The starting design was a 90-residue helical minibinder set against a putative bacterial acetyltransferase.

Target sequence: MIQYREAKSFCLSQLTDLFMSVGWGYGKNPEQLISALGNSDKVVSAWDDDRLIGLVNALSDGVRTVYFHYVLIHGEYQGRGIGKAMMNKIMEKYQHCRHMVLISNNAKIGFFTKCGFETSQGASSMEIRRRG

Starting binder: SDLDEALSRLDPLSPLILIDFVDVLGEFYGDPDNPYDPDVVEVNRGLYRIDSRYSRRMRGASPEEVRRIKREQVDELREALKEAYRRLNQ

The two are predicted to dock like this:
Amino acid sequence: MIQYREAKSFCLSQLTDLFMSVGWGYGKNPEQLISALGNSDKVVSAWDDDRLIGLVNALSDGVRTVYFHYVLIHGEYQGRGIGKAMMNKIMEKYQHCRHMVLISNNAKIGFFTKCGFETSQGASSMEIRRRG
Amino acid sequence: SDLDEALSRLDPLSPLILIDFVDVLGEFYGDPDNPYDPDVVEVNRGLYRIDSRYSRRMRGASPEEVRRIKREQVDELREALKEAYRRLNQ
């Protein structure tokens, strides 16, 4: 049975299993990932017993804007509605915000459209990527 | 080769050996932390599938057997990364 939790602390082996199951690296210092999740405003996670199988974290100013940074479903658990359920749960906490933001890879645009997002018109994301 | 040298520096007993291999790929190809590069994502998923098989074998194993399994794991991860690197540089 899939259970959802809101705790922001995680075991590193659970995070590694989830992230690498979808091919996402997170650099040489895994404690930075744990700290990033702990510094998030809110987190929703999905669990199959003790296995971490889904995660979304939110960064917010508390009043107007929320950014969803990680949105992951374990590679073996996709296609079961878990991602939609996590997004519904975390978006419910930010109904007061006028602006919900995320960056989607091209393969997931359809999923996020079903969650109510749309691609920006007249704007682009801007980033600097650094390797450590 | 330079790749062989980078791989020889890895600690086979590292608790994060899978991530260490991902970081070696980053010395020679792309940004292994970029989830928007499908080639990187596919290599990382391949390494994960290998790592998962060895993790299952180590459950309940004696300390002596764990050491043997970890050597096999590192050998297979090494070969998988070298094969991936060849494909990416064609």

The binder made contact mainly through helices 2 and 3 and the loop between them. Its Leu18, Ile19, Val22, Asn44 and Tyr48 gathered around the target's Met20, while its loop lay along target Trp24 to Gly27 and reached Arg129 and Arg131. All the structures and binding outcomes here were computed, and none was measured.

## Variant 1: helix 2 and the loop

With V22A, P32E, D33E and N34Q, the design was predicted to bind worse. Binder Val22 had rested on target Met20, and binder Asp33 had hydrogen-bonded to the backbone of target Gly27. Alanine offers less hydrophobic surface and glutamate may overshoot that bond, but the variant could not be placed reliably, and no single swap can be blamed.

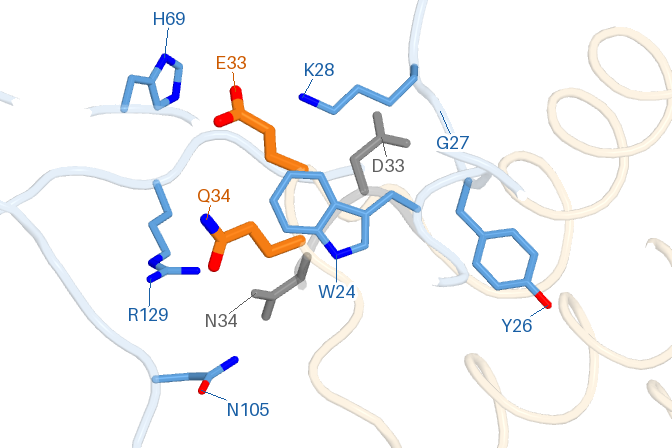
D33E and N34Q near target Tyr26, Gly27 and Arg129, with old side chains gray, new ones orange and target residues blue. The close-ups each come from a single predicted structure, whose polar contacts are dashed; a bond that most other predictions lack is treated as absent in the text.

## Variant 2: positions 18 and 44

L18I and N44E weakened the modelled interaction. Both original residues had touched target Met20, and binder Asn44 had also hydrogen-bonded to the backbone of target Gly23. The new arrangement was uncertain, but glutamate lacks the amide's hydrogen-bond donor and would bring a charge next to the methionine.

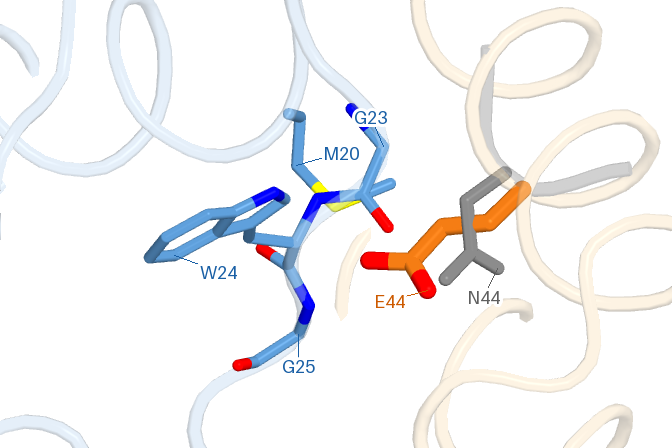
N44E overlaid on the earlier pose, with target Met20 and Gly23.

## Variant 3: aromatic swaps

The combination of D23Y, G26Y, D31W and P35Y was predicted to bind worse. It removed the salt bridge from binder Asp31 to target Arg129 and put a large ring at binder position 26, whose backbone had bonded to target Arg131. Crowding is plausible, though no dependable binding mode emerged to show it.

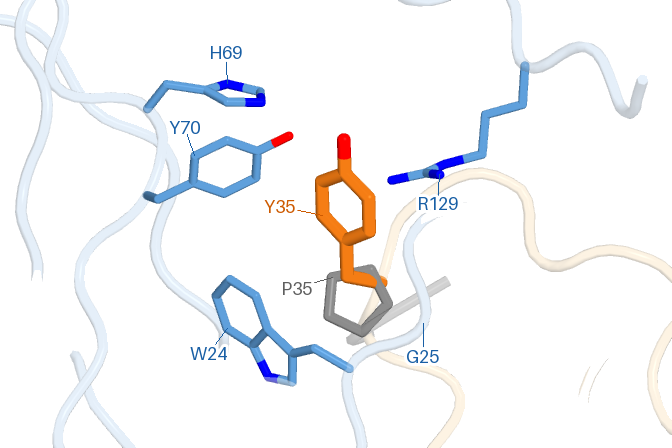
P35Y superimposed on the earlier pose, beside target Trp24 and Arg129.

## Variant 4: positions 23, 31 and 48

The modelled interaction got weaker with D23P, D31P and Y48E. Binder Tyr48, on helix 3, had covered target Met20 and Ser21 while hydrogen-bonding to Asp17 and His74. Glutamate could repel that aspartate, and proline could distort helix 2. With the variant's placement unresolved, both remain inferences.

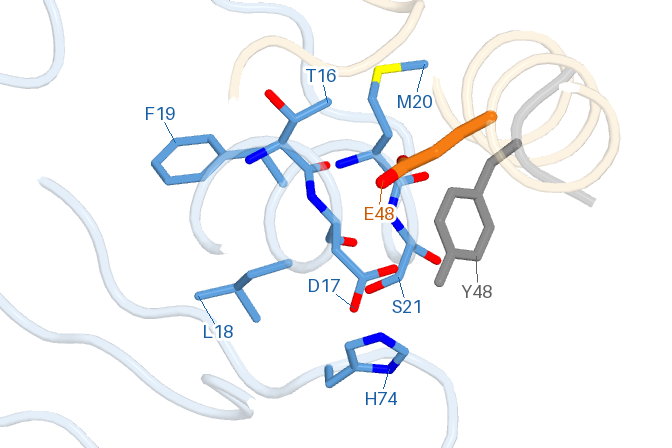
Y48E laid onto the earlier pose, among target Asp17, Met20, Ser21 and His74.

## Variant 5: positions 18, 44 and 48

A variant carrying L18F, N44D and Y48W was predicted to bind worse. Each swap altered a neighbour of target Met20, and no clear fit was found. Aspartate cannot donate a hydrogen bond as binder Asn44 could, and tryptophan lacks the hydroxyl of binder Tyr48, so polar contacts may have suffered along with packing.

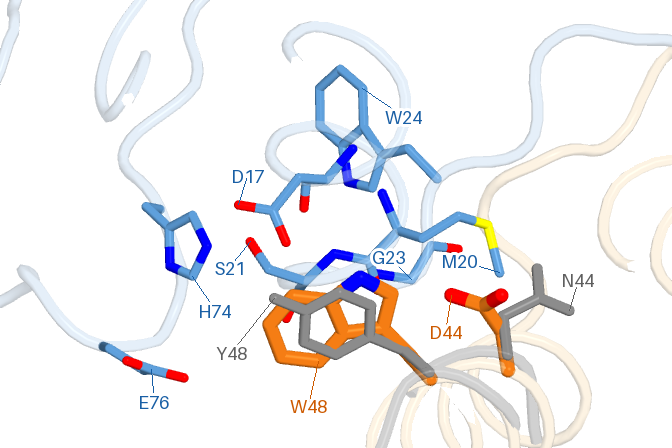
Y48W and N44D on the earlier pose, with target Asp17, Met20, Gly23 and His74.

## Variant 6: positions 18, 45 and 48

Together, L18R, R45Q and Y48W made the modelled interaction weaker. Binder Leu18 had offered a hydrophobic surface to target Met20, and binder Arg45 had leaned on target Val22. The new contacts were unclear, though a charge beside the methionine and the loss of the tyrosine are both reasonable suspects.

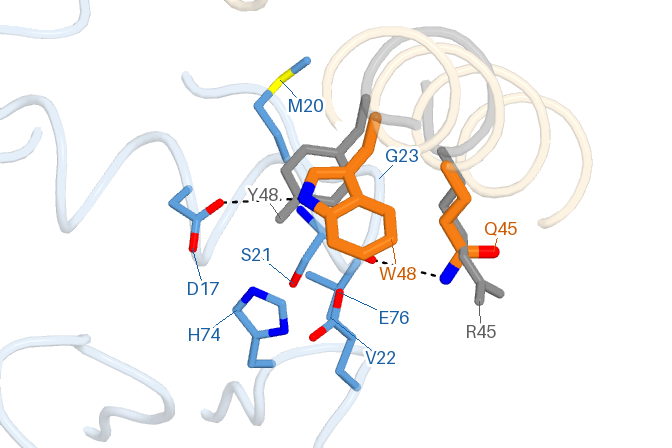
Y48W and R45Q with target Asp17, Met20, Val22 and His74.

## Variant 7: neighbouring loop residues

After D33E and N34T, the binder was predicted to bind worse. Its Asp33 had sat along target Gly25 to Gly27, and its Asn34 against target Arg129. A longer acid or a branched threonine might reshape the loop, but the complex was too uncertain to tell.

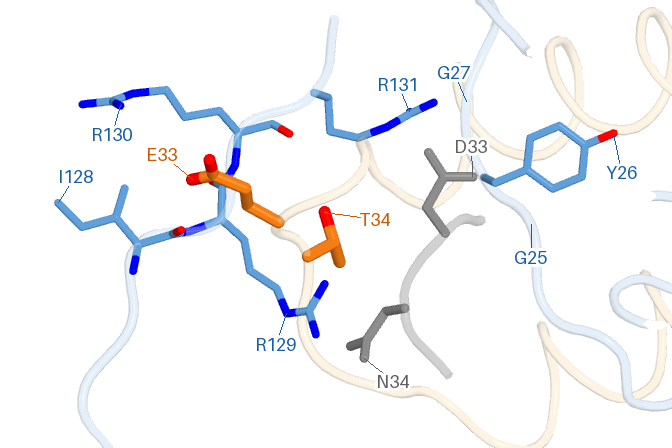
D33E and N34T overlaid on the earlier pose, near target Tyr26, Gly27 and Arg129.

## Variant 8: positions 2, 32 and 33

D2A, P32A and D33E left the modelled interaction about the same, and they were not kept. Binder Glu33 still met target Gly25 and Tyr26 but lacked the bond to Gly27. Binder Ala32 gave up the proline's contact with target Arg131, while helix 2 gained contacts with target Leu12 and Thr16. Binder position 2 stayed outside the interface. D33E was tolerable here, so it need not explain variants 1 and 7.

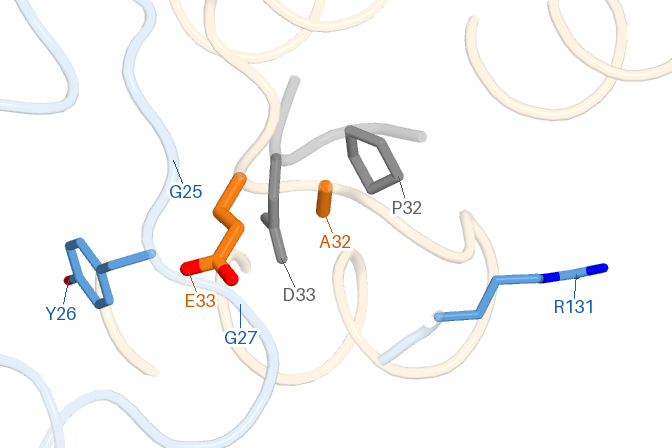
D33E and P32A beside target Gly25, Tyr26, Gly27 and Arg131.

## Variant 9: across the binding face

Combining V22Y, N34D, V41Q and Y48W gave a design predicted to bind worse. The binder's compact Val22 and Val41 had fitted against target Met20 and Gly23, respectively. Larger residues might not fit, although no trustworthy complex was obtained. Tryptophan at binder position 48 again came with other swaps, leaving its own effect unknown.

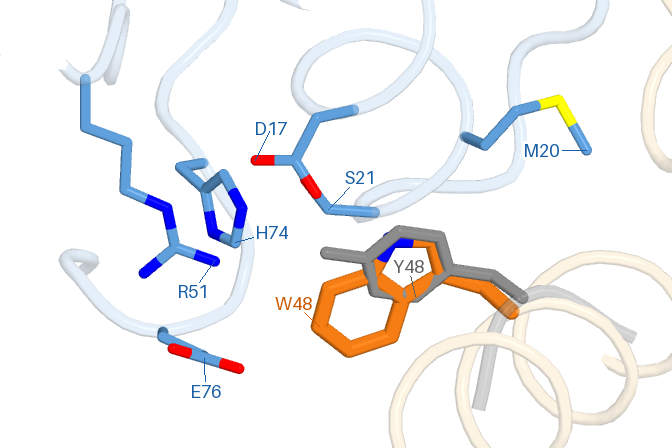
Y48W among target Asp17, Met20, Arg51 and His74.

## Variant 10: positions 19 and 45

The modelled interaction weakened with I19L and R45H. Binder Ile19 had touched target Met20 and Tyr26, and binder Arg45 had lain against target Val22. Leucine branches differently, and histidine lacks arginine's long flexible stem. Either could disturb the packing, but the variant's position remained uncertain.

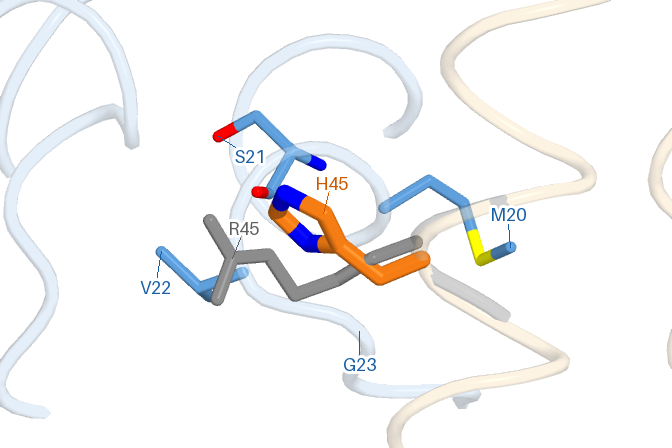
R45H superimposed on the earlier pose, near target Val22 and Gly23.

## Variant 11: positions 35 and 51

With P35E and D51Y, the design was predicted to bind better and became the running best. Binder Glu35 kept the proline's contact with target Trp24 and formed a salt bridge to target Arg129, which binder Asp31 gave up. Hydrogen bonds also appeared from binder Asp23 to the backbone of target Lys28, and from the backbone of binder Gly30 to target Arg131. Binder Tyr51 made no lasting contact, so glutamate looks the likelier contributor, though neither swap was tried alone.

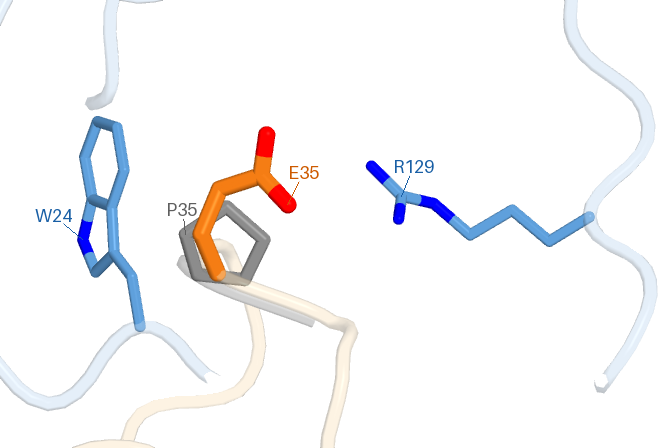
P35E with target Trp24 and Arg129.

## Variant 12: positions 2, 23, 32 and 37

Adding D2A, D23M, P32T and D37N strengthened the modelled interaction, and all were carried forward. Binder Met23 lost the aspartate's hydrogen bond but lay against both target Lys28 and Pro30, whose hydrocarbon surfaces suit a flexible nonpolar side chain. Binder Thr32 only grazed the target, and Ala2 and Asn37 had no consistent partner. Binder Leu18 moved from target Met20 to Thr16, and binder Ile19 gained target Leu12 and Ser13, so a resettled helix 2 may have contributed.

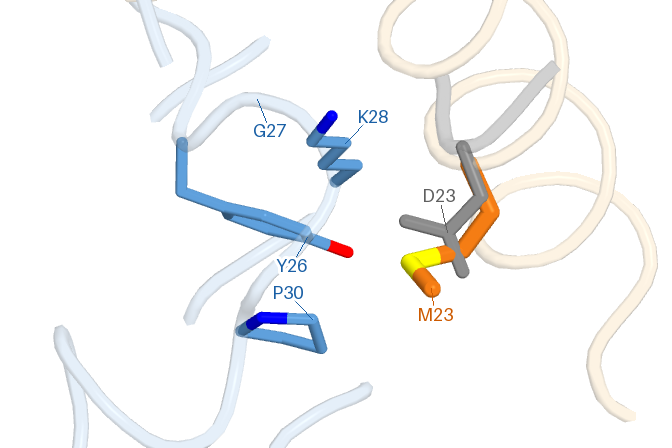
D23M near target Lys28 and Pro30, with the old binder laid onto the new pose.

## Variant 13: positions 30 and 36

G30Y with Y36F was predicted to bind far worse than the running best. Binder Gly30 had shared a backbone hydrogen bond with target Gly132, and binder Tyr36 had touched target Ile103. No convincing arrangement emerged. The loop may need glycine's conformational freedom, though the missing tyrosine hydroxyl could also matter.

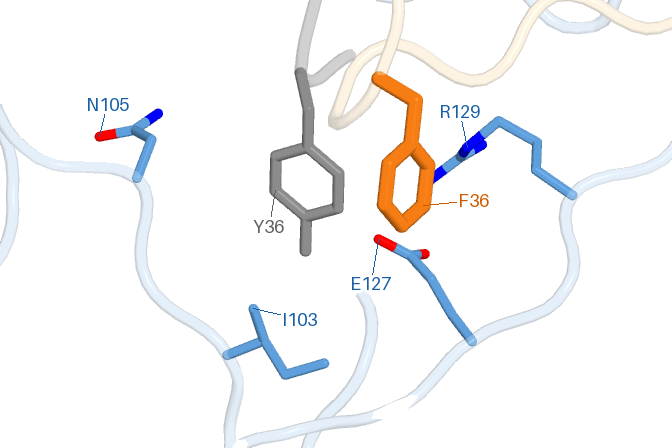
Y36F on the earlier pose, beside target Ile103, Asn105 and Arg129.

## Variant 14: the loop and helix 3

The modelled interaction became much weaker with D33T, E35I, R45E and Y51R. Binder Asp33, Glu35 and Arg45 had met the target's Tyr26, Trp24 and Val22, respectively. Removing acids from a loop near target arginines might be costly, but every swap changed a charge and the new contacts could not be established.

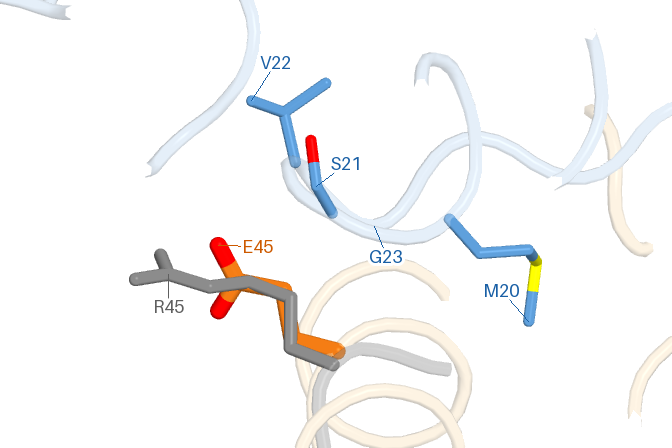
R45E near target Ser21, Val22 and Gly23.

## Variant 15: positions 22 and 34

V22I and N34D produced a design predicted to bind far worse. Binder Ile22 kept target Met20 but lost the valine's contact with Tyr26, and binder Asp34 no longer reached target Arg129, despite their opposite charges. Binder Tyr36 also came off target Ile103. Although some contacts formed elsewhere, these modest chemical changes seem to have unsettled the fit of helix 2 and the loop.

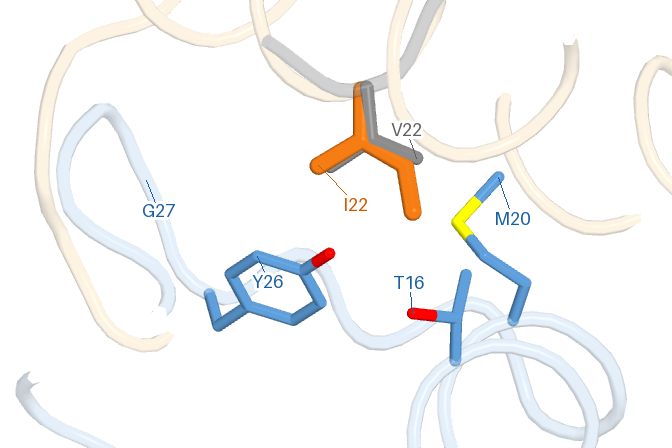
V22I with target Thr16, Met20 and Tyr26.

## Variant 16: positions 22, 35 and 45

Introducing V22P, E35D and R45L greatly weakened the modelled interaction. Proline could kink helix 2 where binder Val22 had met target Met20 and Tyr26, and aspartate shortened the side chain that had rested on target Trp24. Without a reliable complex, these effects and that of the leucine remain conjecture.

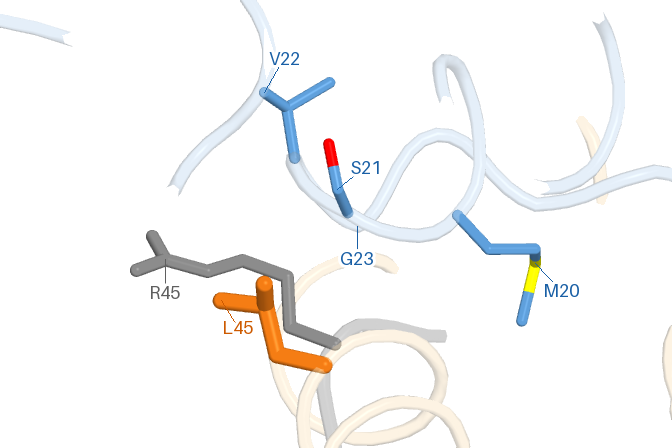
R45L beside target Met20, Val22 and Gly23.

## Variant 17: positions 16, 21 and 45

The variant with L16R, F21I and R45K was predicted to bind better and took over as the running best. Binder Lys45 stayed against target Val22 but dropped the arginine's contact with Gly23. Binder Arg16 merely brushed target Leu12, much as the leucine had brushed Ser13, and binder position 21 remained off the interface. These contacts do not explain the gain.

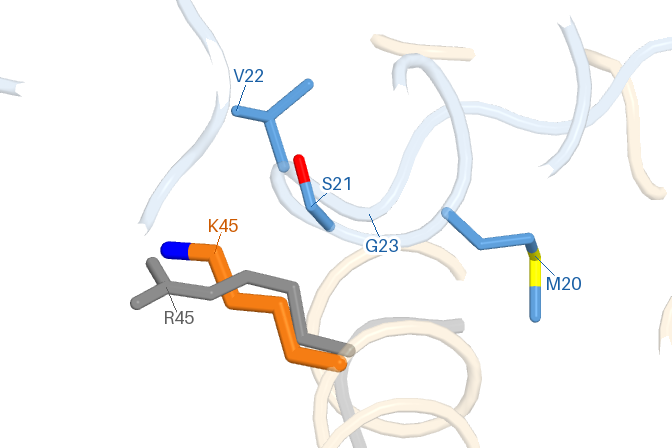
R45K next to target Val22 and Gly23.

## Variant 18: along helix 3

V41H and K45L made the modelled interaction weaker. Binder His41 still touched target Gly23, and binder Leu45 reached both target Val22 and Gly23. The cost may have arisen elsewhere: binder Asn34 lost its hydrogen bond to target Arg129, and target Met20 lost binder Leu47 while regaining Leu18.

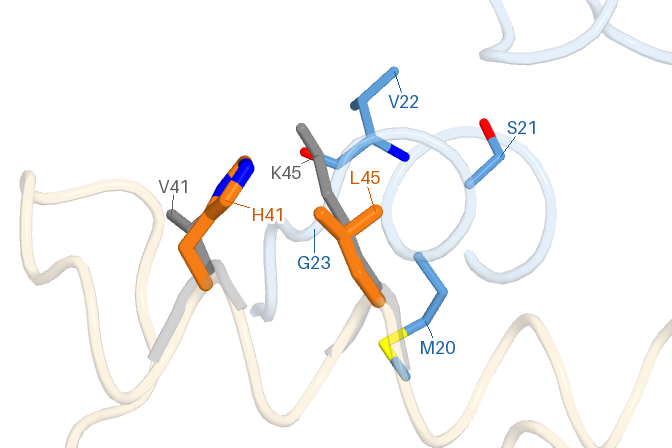
K45L and V41H with target Met20, Val22 and Gly23.

## Variant 19: positions 19 and 56

With I19V and R56K, the design was predicted to bind about as well, and the running best stood. Binder Val19 retained target Leu12 and Thr16 but lost Ser13. Binder Lys56 and Glu35 gained salt bridges to target Glu76 and Arg129, respectively, while binder Asn34 lost its bond to that arginine. The gains and losses may have cancelled.

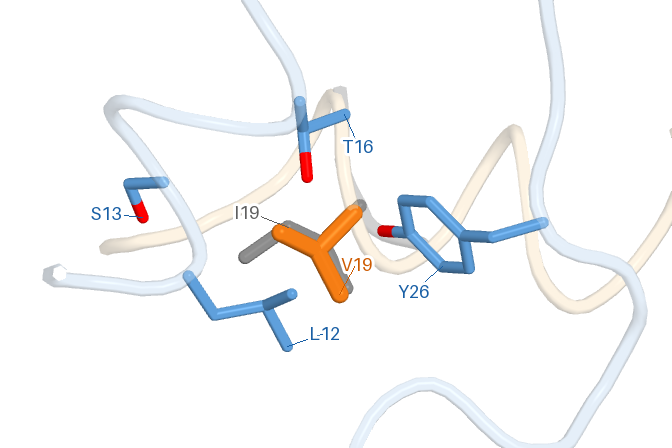
I19V among target Leu12, Ser13, Thr16 and Tyr26.

## The resulting design

The overall best was variant 17, which was predicted to bind far better than the start and had a confidently modelled interface. It carried D2A, L16R, F21I, D23M, P32T, P35E, D37N, R45K and D51Y.

Final sequence: SALDEALSRLDPLSPRILIDIVMVLGEFYGDTDNEYNPDVVEVNKGLYRIYSRYSRRMRGASPEEVRRIKREQVDELREALKEAYRRLNQ

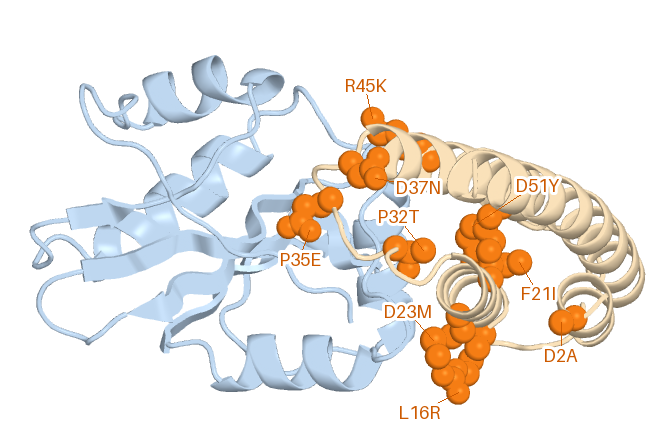
The final complex, with the target pale blue, the binder pale orange and side chains that differ from the start as orange spheres.

## What this target wants

The predictions favored a binder that surrounded target Met20 with Val22, Asn44, Leu47 and Tyr48. The amide at binder position 44 bonded to the backbone of target Gly23, and the tyrosine at 48 combined packing with hydrogen bonds to target Asp17, Arg51 and His74. Every variant that changed binder position 22, 44 or 48 was predicted to bind worse, though always alongside other swaps.

Along helix 2, the favored side chains were nonpolar: Leu18 and Ile19 against the target helix around Thr16, and Met23 against target Lys28 and Pro30. On helix 3, a small Val41 and a long, positively charged Lys45 suited target Gly23 and Val22. The preferred binder loop kept Gly30 and offered Asp33 to target Tyr26, Asn34 to target Arg129 and Glu35 to target Trp24.

With the caveat that no swap was tried alone, the predictions argued against prolines within helix 2, aromatics in place of binder Gly26 or Gly30, acids at binder positions 34, 44, 45 or 48, and tryptophan in place of binder Tyr48.